# Substitutions in a Helical Minibinder Against Cytidine Deaminase

The target is cytidine deaminase from a protostome animal, an enzyme that converts cytidine to uridine. The binder is an 88-residue helical minibinder. No binding has been measured here: every structure and every outcome below is computed.

Target sequence: MGQEVPDDKTVQKLVHLSQEVRANAYCPYSQVQVGAALLCEDGTIYTGCNVENASYGLTICAERTAIVKAVSEGRRYFKAMAVASNMKDFTMPCGNCRQFILEFGPDIVVYAVGNSGQVLAKRVDELLPFAFTGSDLPAK

Starting binder sequence: GNKMKDRLIMVTVMAIAEMDGDFSYDFIKEAQKLHREAFVEGKEFDLDEMMKELKEFDEDGYEKAKELVDEFEKFDEDELKKLFYDLQ

A model of the two together, with the target as the first chain:
Amino acid sequence: MGQEVPDDKTVQKLVHLSQEVRANAYCPYSQVQVGAALLCEDGTIYTGCNVENASYGLTICAERTAIVKAVSEGRRYFKAMAVASNMKDFTMPCGNCRQFILEFGPDIVVYAVGNSGQVLAKRVDELLPFAFTGSDLPAK
Amino acid sequence: GNKMKDRLIMVTVMAIAEMDGDFSYDFIKEAQKLHREAFVEGKEFDLDEMMKELKEFDEDGYEKAKELVDEFEKFDEDELKKLFYDLQ
Repeated sequence: MGQEVPDDKTVQKLVHLSQEVRANAYCPYSQVQVGAALLCEDGTIYTGCNVENASYGLTICAERTAIVKAVSEGRRYFKAMAVASNMKDFTMPCGNCRQFILEFGPDIVVYAVGNSGQVLAKRVDELLPFAFTGSDLPAK
Repeated sequence: GNKMKDRLIMVTVMAIAEMDGDFSYDFIKEAQKLHREAFVEGKEFDLDEMMKELKEFDEDGYEKAKELVDEFEKFDEDELKKLFYDLQ
């Protein structure tokens, strides 16, 4: 089976839904709003937004919200996900979310949506290296 | 200064502190309480005032947090948003 990408209409729908759902984000701490739209193999779409907590390690990202909803409804085969936020540049999944998505397949396509609606497409396995997380912080 | 930048500095510092074994449980819980009061319950947020309250509560934790605050003052708002996002 070849690696099939969604057609343009489906990508536009994922982008639109990811942008819409981010308005539901619970992000009083950072005010970073993130939305995700997950396309399942059977064409079903699940959306998610980030839900922050005062204990920041308990925050659940938009990507994981969409995936856990899909799995809770019995869907485990995913084709693509769009991710949008109110940040200035493209919204790439964070390291935890990349690993979480990767669990379900290395060829899942992530559509990172820019704040002006521009789109960058990457397979989740292309979102390497892993060093972008801890090594970029001040170490003292 | 910039209230949004100050907010992003503070939430990023605390995200790191929560993961860092050098901060006491009590310091983290007090900081979480102050963050909830400021960002959810509508109390006015001021970075210097919050840091002062943390200092009065636990000076050792304050000194460690202050080092991070000073470092993140060098970042702009977009960099801080991305950093906080990447820590999630």

The site on the target is mostly loops. One stretch runs from Y26 through V32, another covers A54, S55, T59 and C61, and a third spans M87 to C94. The helical residues Y56, E63, R64 and N96 and the strand residue V34 complete the surface. It is largely greasy and aromatic, with Y29 and Y56 prominent, but it also offers charge at K88 and E63 and exposed backbone for hydrogen bonds.

In the starting design, three binder helices do most of the work. Helix 1 lays M4, R7, L8, V11, M14, A15 and E18 along Q31, S30, Y29 and Y56. Helix 2 brings Q32, H35, F39 and V40 to A54, S55, Y29 and P28. Helix 5 supplies D78, K81, F84 and Y85, and Q88 follows at the chain's end. This design is the first current lead, and each variant is compared with the lead of its moment.

## 1. A15G and V40K

What happens when helix 1 loses a methyl group at A15 and helix 2 gains a positive charge at V40?

Prediction: the pair is predicted to strongly destabilize the complex, so the starting design stays the current lead. A15 had rested on the target's Y56, and V40 on P28 and Y29. The variant has no reliably modelled pose, so its new contacts cannot be read. A plausible reason is that a charged lysine suits the greasy P28 and Y29 surface poorly, though A15G may share the blame.

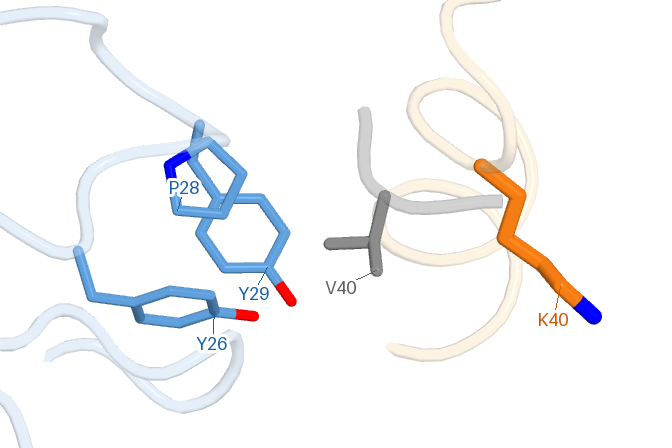
Close-up of V40K, with the old side chain gray, the new one orange, and target residues Y26, P28 and Y29 blue. Only one of the repeated predictions is pictured each time, with dashes for its possible hydrogen bonds; some don't hold up in repeat predictions, and the text doesn't count them.

## 2. F39R and E71I

F39 lies on helix 2 and E71 on helix 4. How does the complex respond to arginine at the first and isoleucine at the second?

Prediction: a large loss. The variant is predicted to strongly destabilize the complex, and the lead is unchanged. F39 had packed against the target's Y29, while E71 had no steady partner. No dependable placement emerges for either new residue. Trading an aromatic ring for a charged chain probably costs packing at Y29, but the two substitutions are not separated.

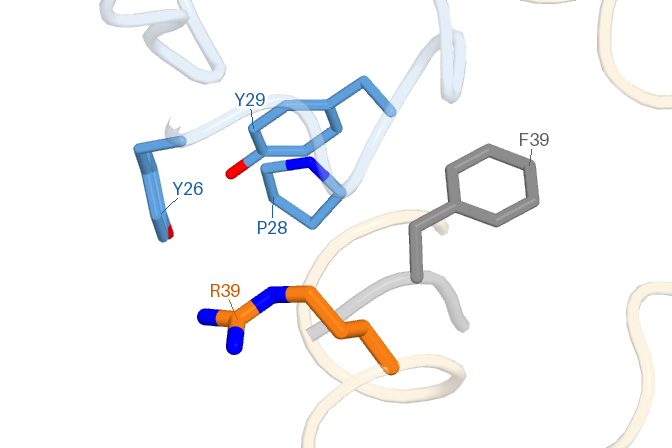
Close-up of F39R laid onto the earlier design's pose, with target residues Y26, P28 and Y29.

## 3. M14L and V40S

M14 on helix 1 becomes leucine, and V40 on helix 2 becomes serine. Does the interface tolerate both?

Prediction: it does not appear to; the complex is predicted to be strongly destabilized, and the starting design is kept. M14 had packed on the target's Y56, and V40 on P28 and Y29. The modelled pose is too uncertain to show what replaces those contacts. Serine is smaller and more polar than valine, which may weaken the greasy contact at position 40. The part played by M14L is unknown.

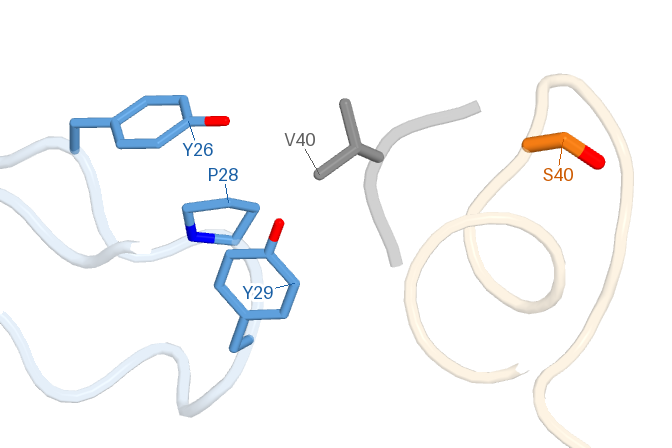
Close-up of V40S laid onto the earlier design's pose, with target residues Y26, P28 and Y29.

## 4. V11W and Q32N

What if V11, midway along helix 1, becomes the much larger tryptophan while Q32 on helix 2 shortens to asparagine?

Prediction: this variant is predicted to destabilize the complex strongly and is not carried forward. V11 had touched the target's Y29, S30 and Y56, and Q32 had packed on A54 and S55. With no trustworthy pose, their replacements' contacts remain unknown. Tryptophan may simply be too big for the space valine filled, although Q32N changes at the same time.

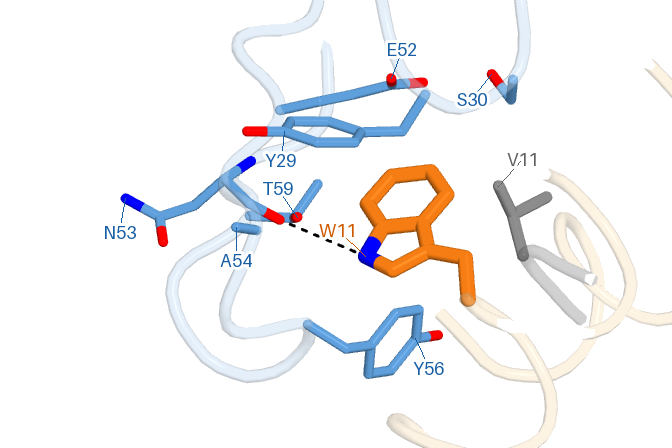
Close-up of V11W, with target residues Y29, S30, E52, N53, A54, Y56 and T59.

## 5. Y85W and Q88L

Y85 sits on helix 5 and Q88 at the chain's end. Can tryptophan and leucine take their places?

Prediction: the substitutions are predicted to destabilize the complex, a plain loss rather than a large one, and the lead holds. Y85 had packed on V34, M87, T91, M92, P93 and C94, with side-chain hydrogen bonds to E63 and to the backbone of M92. W85 keeps V34, M87 and the M92 bond and adds C61, but loses the rest. L88 still packs on T59 and keeps its backbone bond to N96, but not the T59 or R64 hydrogen bonds. Aromaticity alone seems not to replace tyrosine here, though Q88L may contribute.

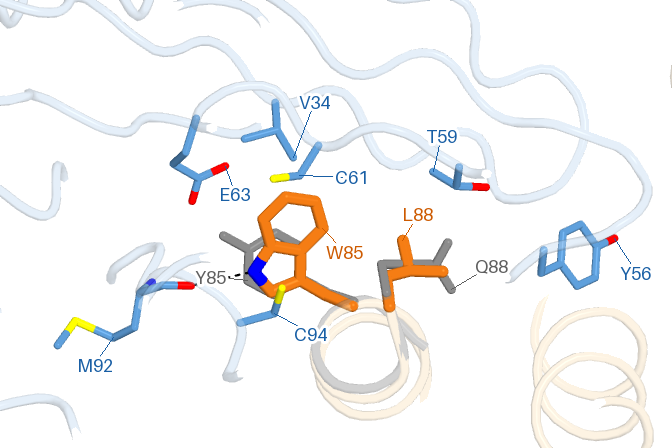
Close-up of Y85W and Q88L, with target residues V34, Y56, T59, C61, E63, M92 and C94.

## 6. Q32N and Y85Q

Now Q32 on helix 2 becomes asparagine and Y85 on helix 5 becomes glutamine. What does removing the ring do?

Prediction: the complex is predicted to be destabilized, again plainly, and the starting design remains in front. Q85 touches only V32 and M87, losing the broad packing and both hydrogen bonds of Y85. N32 keeps A54 but drops S55, and the binder's H35 loses its hydrogen bond to Y56. The missing aromatic surface at position 85 is a likely factor, though not an isolated one.

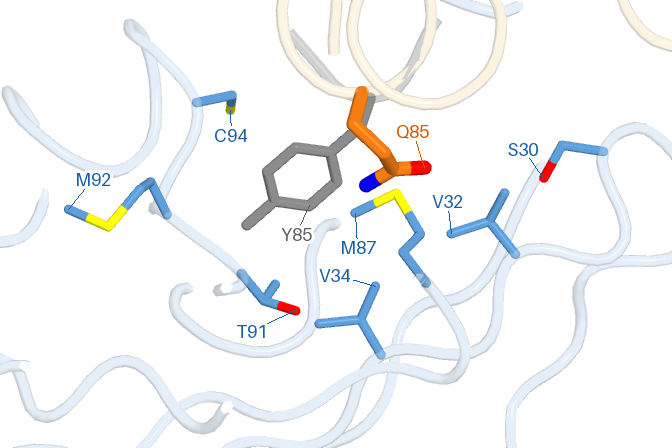
Close-up of Y85Q, with target residues S30, V32, V34, M87, T91, M92 and C94.

## 7. E18D and R36I

E18 near the end of helix 1 is shortened to aspartate, and R36 on helix 2 becomes isoleucine. Is keeping the charge at 18 enough?

Prediction: apparently not, as the pair is predicted to strongly destabilize the complex and is set aside. D18 keeps the side-chain hydrogen bonds to the backbone of Y56 and G57 but no longer packs on S55 and Y56. I36 packs on A54, where R36 had only grazed Y26 and Y29. Elsewhere, the binder's R7 loses its bond to the backbone of P28. The shorter acid may reach too little surface, but R36I could matter as well.

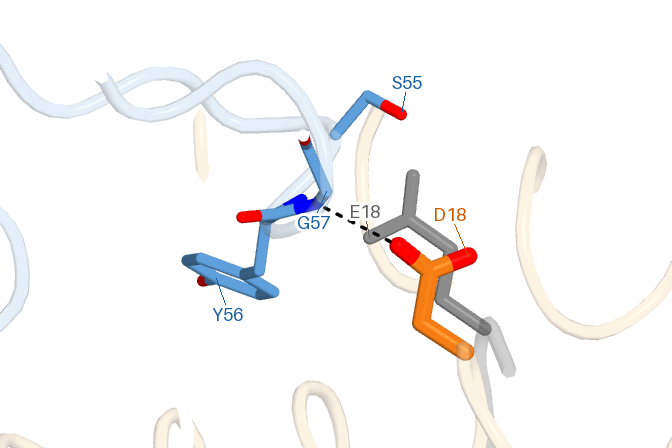
Close-up of E18D, with target residues S55, Y56 and G57.

## 8. M4H and V11Y

Both changes fall on helix 1: M4 becomes histidine and V11 becomes tyrosine. Do two side chains able to hydrogen bond help?

Prediction: the variant is predicted to destabilize the complex, and the lead does not change. Yet H4 adds a hydrogen bond to Q31 while still packing there, and Y11 adds E52 packing plus hydrogen bonds to T59 and the backbone of N53. F39 and Q88 also gain contacts. Against this, M14 and H35 lose contacts with Y56, and V40 loses P28. The larger tyrosine may disturb its neighbors, but the contact changes alone do not settle the matter.

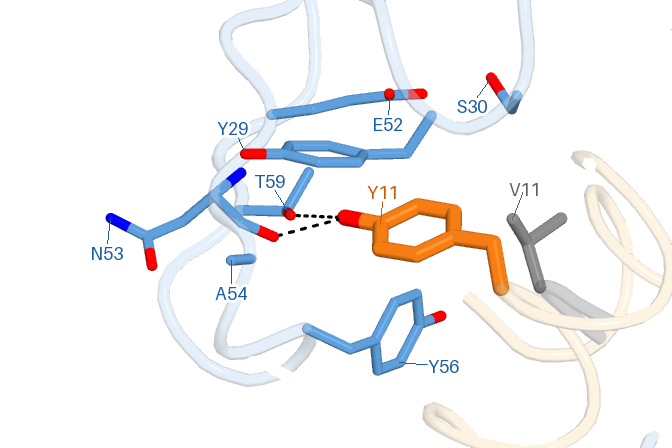
Close-up of V11Y, with target residues Y29, S30, E52, N53, A54, Y56 and T59.

## 9. R7V and D78Q

Two charges disappear at once, R7 on helix 1 and D78 on helix 5. What is the cost?

Prediction: a severe one, since the complex is predicted to be strongly destabilized; the starting design is retained. R7 had packed on Q31, with its side chain hydrogen-bonded to the backbone of P28. D78 had formed a salt bridge with the target's K88. The variant's pose is not confidently modelled. Losing the negative charge opposite K88 is one probable cause, inseparable here from the loss of R7.

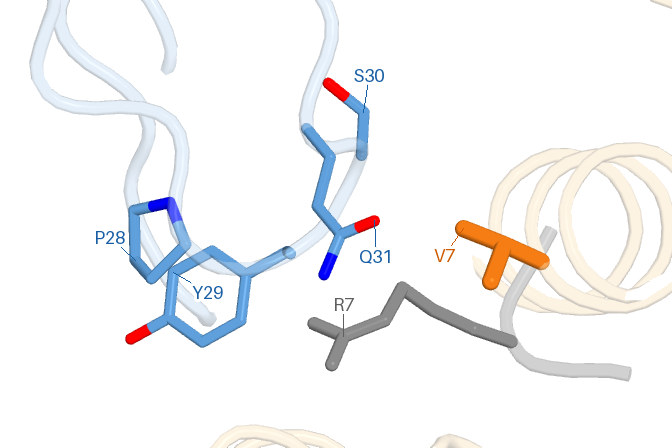
Close-up of R7V, with target residues P28, Y29, S30 and Q31.

## 10. M4L and Q88F

M4 at the start of helix 1 becomes leucine, and Q88 at the far end of the chain becomes phenylalanine. Does more greasy surface pay?

Prediction: the two together are predicted to strongly destabilize the complex, leaving the lead where it was. L4 makes only slight contact with Q31, where M4 had packed. F88 gains Y56 and keeps the backbone hydrogen bonds to R64 and N96, but loses its packing and hydrogen bond at T59. R7 now bonds to the backbone of Y29. Phenylalanine cannot replace glutamine's polar side-chain bond, which may explain part of the loss.

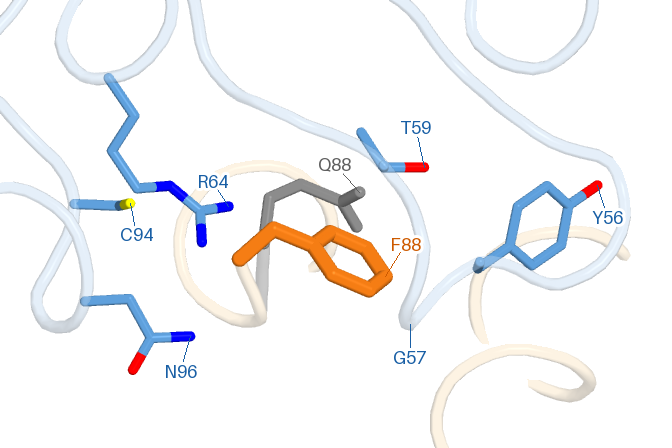
Close-up of Q88F, with target residues Y56, G57, T59, R64, C94 and N96.

## 11. V11Q and L83I

V11 on helix 1 turns polar as glutamine, and L83 on helix 5 becomes isoleucine. How much does the greasy character of position 11 matter?

Prediction: the variant is predicted to destabilize the complex strongly, so it goes no further. V11 had packed on Y29, S30 and Y56; L83 had no steady target contact. The replacements cannot be placed with confidence. A polar chain is probably a poor match for the two tyrosines, but L83I might also disturb the binder.

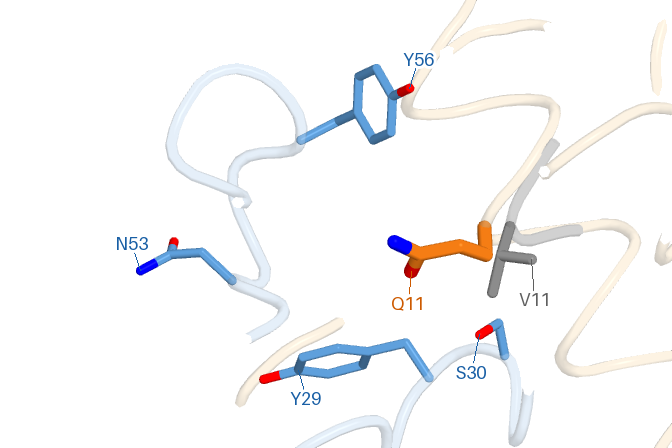
Close-up of V11Q, with target residues Y29, S30, N53 and Y56.

## 12. A15H and Q32V

Here A15 on helix 1 grows into histidine, and Q32 on helix 2 becomes valine. Is there room for one and a use for the other?

Prediction: strong destabilization of the complex is predicted, and the starting design survives as lead. H15 still packs on Y56, while V32 keeps A54 but loses S55. R36 picks up A54. The losses lie elsewhere: H35's hydrogen bond to Y56, K81's packing on M87 and Q88's hydrogen bond to T59. Histidine's added bulk may unsettle the helix 1 contact, though the pair cannot be untangled.

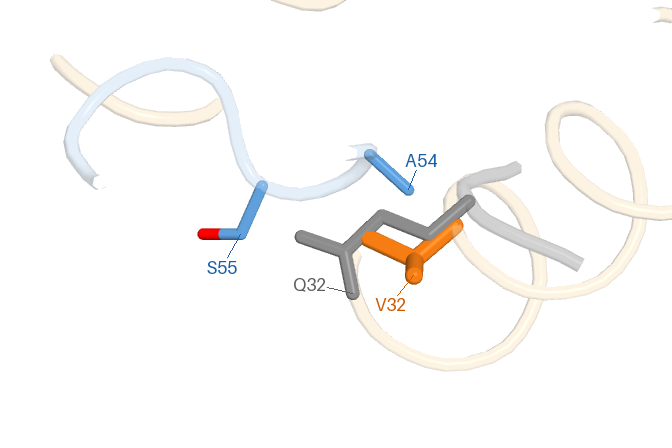
Close-up of Q32V, with target residues A54 and S55.

## 13. E71K and K81F

E71 on helix 4 reverses its charge to lysine, and K81 on helix 5 becomes phenylalanine. Do these improve the edges of the interface?

Prediction: no; the complex is predicted to be destabilized, and the lead stands. K71 gains a hydrogen bond to the backbone of P138, and F81 packs on V32 and M87 just as K81 did. R7 gains packing on S30 and a bond to the backbone of Y29, while L8 loses S30. These contacts do not explain the loss.

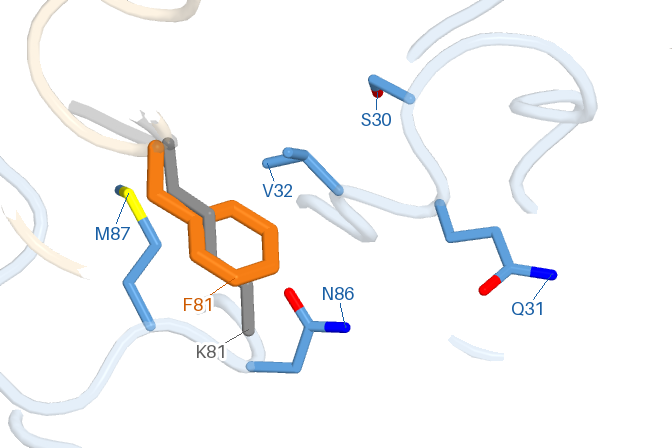
Close-up of K81F, with target residues S30, Q31, V32, N86 and M87.

## 14. H35M and D78E

H35 on helix 2 becomes methionine, and D78 on helix 5 becomes the longer acid glutamate. What follows?

Prediction: the variant is predicted to stabilize the complex, and it becomes the current lead. M35 keeps its packing on Y29 but gives up both the packing and the hydrogen bond at Y56. E78 still packs on K88, without the modelled salt bridge. V11, M14 and E18 lose packing on Y56, while L87 and Q88 gain it. E78 does preserve a negative charge near K88, but the contacts give no clear reason for the gain.

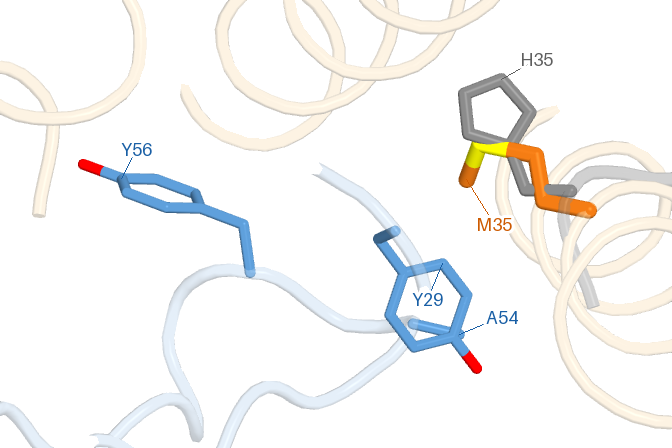
Close-up of H35M, with target residues Y29, A54 and Y56.

## 15. K82R and F84L

Building on that lead, helix 5 changes twice: K82 becomes arginine and F84 becomes the smaller leucine. Does the interface miss the ring?

Prediction: it seems not to. The complex is predicted to be stabilized further, and this variant takes over as current lead. F84 had packed on S30; L84 packs on S30 and Y56. R82 lightly touches M87, D89, F90 and M92, where K82 had no steady contact. V11 regains Y56, while E18 loses its bond to the backbone of Y56 and M35 loses Y29. Leucine's smaller greasy chain may fit better beside Y56, though K82R could also contribute.

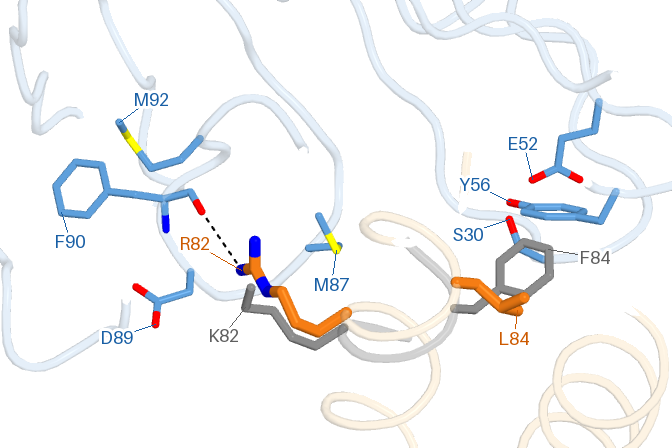
Close-up of F84L and K82R, with target residues S30, E52, Y56, M87, D89, F90 and M92.

## 16. L8Q and D86I

L8 on helix 1 becomes glutamine, and D86 on helix 5 becomes isoleucine. Can the new lead absorb them?

Prediction: the variant is predicted to strongly destabilize the complex, so the lead from the previous round is kept. L8 had packed on S30; Q8 finds no steady partner. I86, like D86, only brushes C94. The whole pose shifts: M4 loses Q31, and R7 loses both Y29 and its bond to the backbone of P28, while I9 and M10 form new contacts with Y29, S30 and Q31. Replacing a greasy residue with a polar one may loosen helix 1, but D86I is not ruled out.

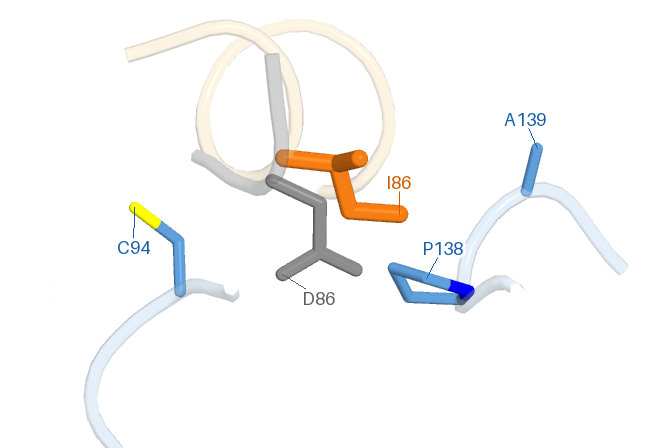
Close-up of D86I, with target residues C94, P138 and A139.

## The overall best design

The best design is variant 15, which carries H35M, D78E, K82R and F84L. It is predicted to be far more stable in complex with the target than the starting design, and its interface is modelled with confidence. E78 now hydrogen-bonds to the backbone of K88, L84 and L87 pack on Y56, and Y85 keeps its hydrogen bonds to E63 and the backbone of M92.

Final binder sequence: GNKMKDRLIMVTVMAIAEMDGDFSYDFIKEAQKLMREAFVEGKEFDLDEMMKELKEFDEDGYEKAKELVDEFEKFDEEELKRLLYDLQ

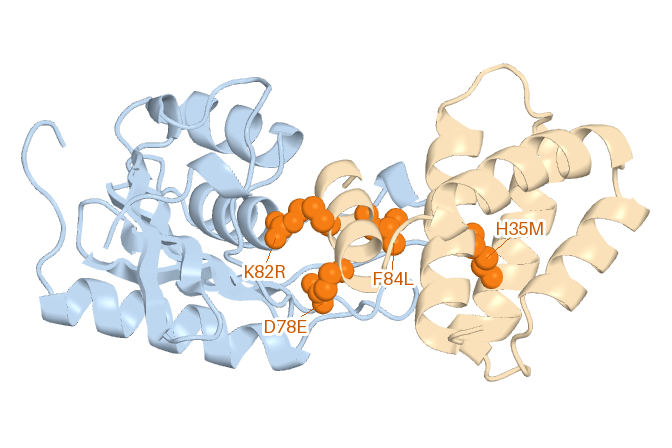
The whole final complex, with the target pale blue, the binder pale orange, and the side chains that differ from the start shown as orange spheres.

## What this target wants from a binder

The predictions favor greasy side chains facing Y29, S30, P28 and Y56. Position 11 is best left as valine: tryptophan, tyrosine and glutamine all come out worse, each alongside another substitution. Position 40 likewise favors valine over lysine or serine, and F39 and L8 look worth keeping, though each was tested only once and in a pair. At position 84, leucine is favored over phenylalanine, with K82R as its companion. Alanine is the safest choice at 15, since variants with glycine or histidine both fail.

Position 85 wants tyrosine, which combines wide packing over V34, M87, T91, M92 and C94 with hydrogen bonds to E63 and the M92 backbone. Neither tryptophan nor glutamine keeps that whole set. Near K88, an acid at position 78 is the sensible choice. Glutamate appears in the best design, while the neutral glutamine fails alongside the loss of R7.

Polar residues still have a place at the edges. The predictions favor keeping R7 by the P28 backbone, E18 by S55, Q32 by A54 and S55, and Q88 by T59 and N96. What to avoid is charge or polarity on the greasy helix faces, oversized residues at position 11, and the assumption that more contacts mean a better design: V11Y with M4H gains several and is still predicted to do worse. Because every variant joins two substitutions, these lessons describe tendencies, and single substitutions would be needed to confirm them.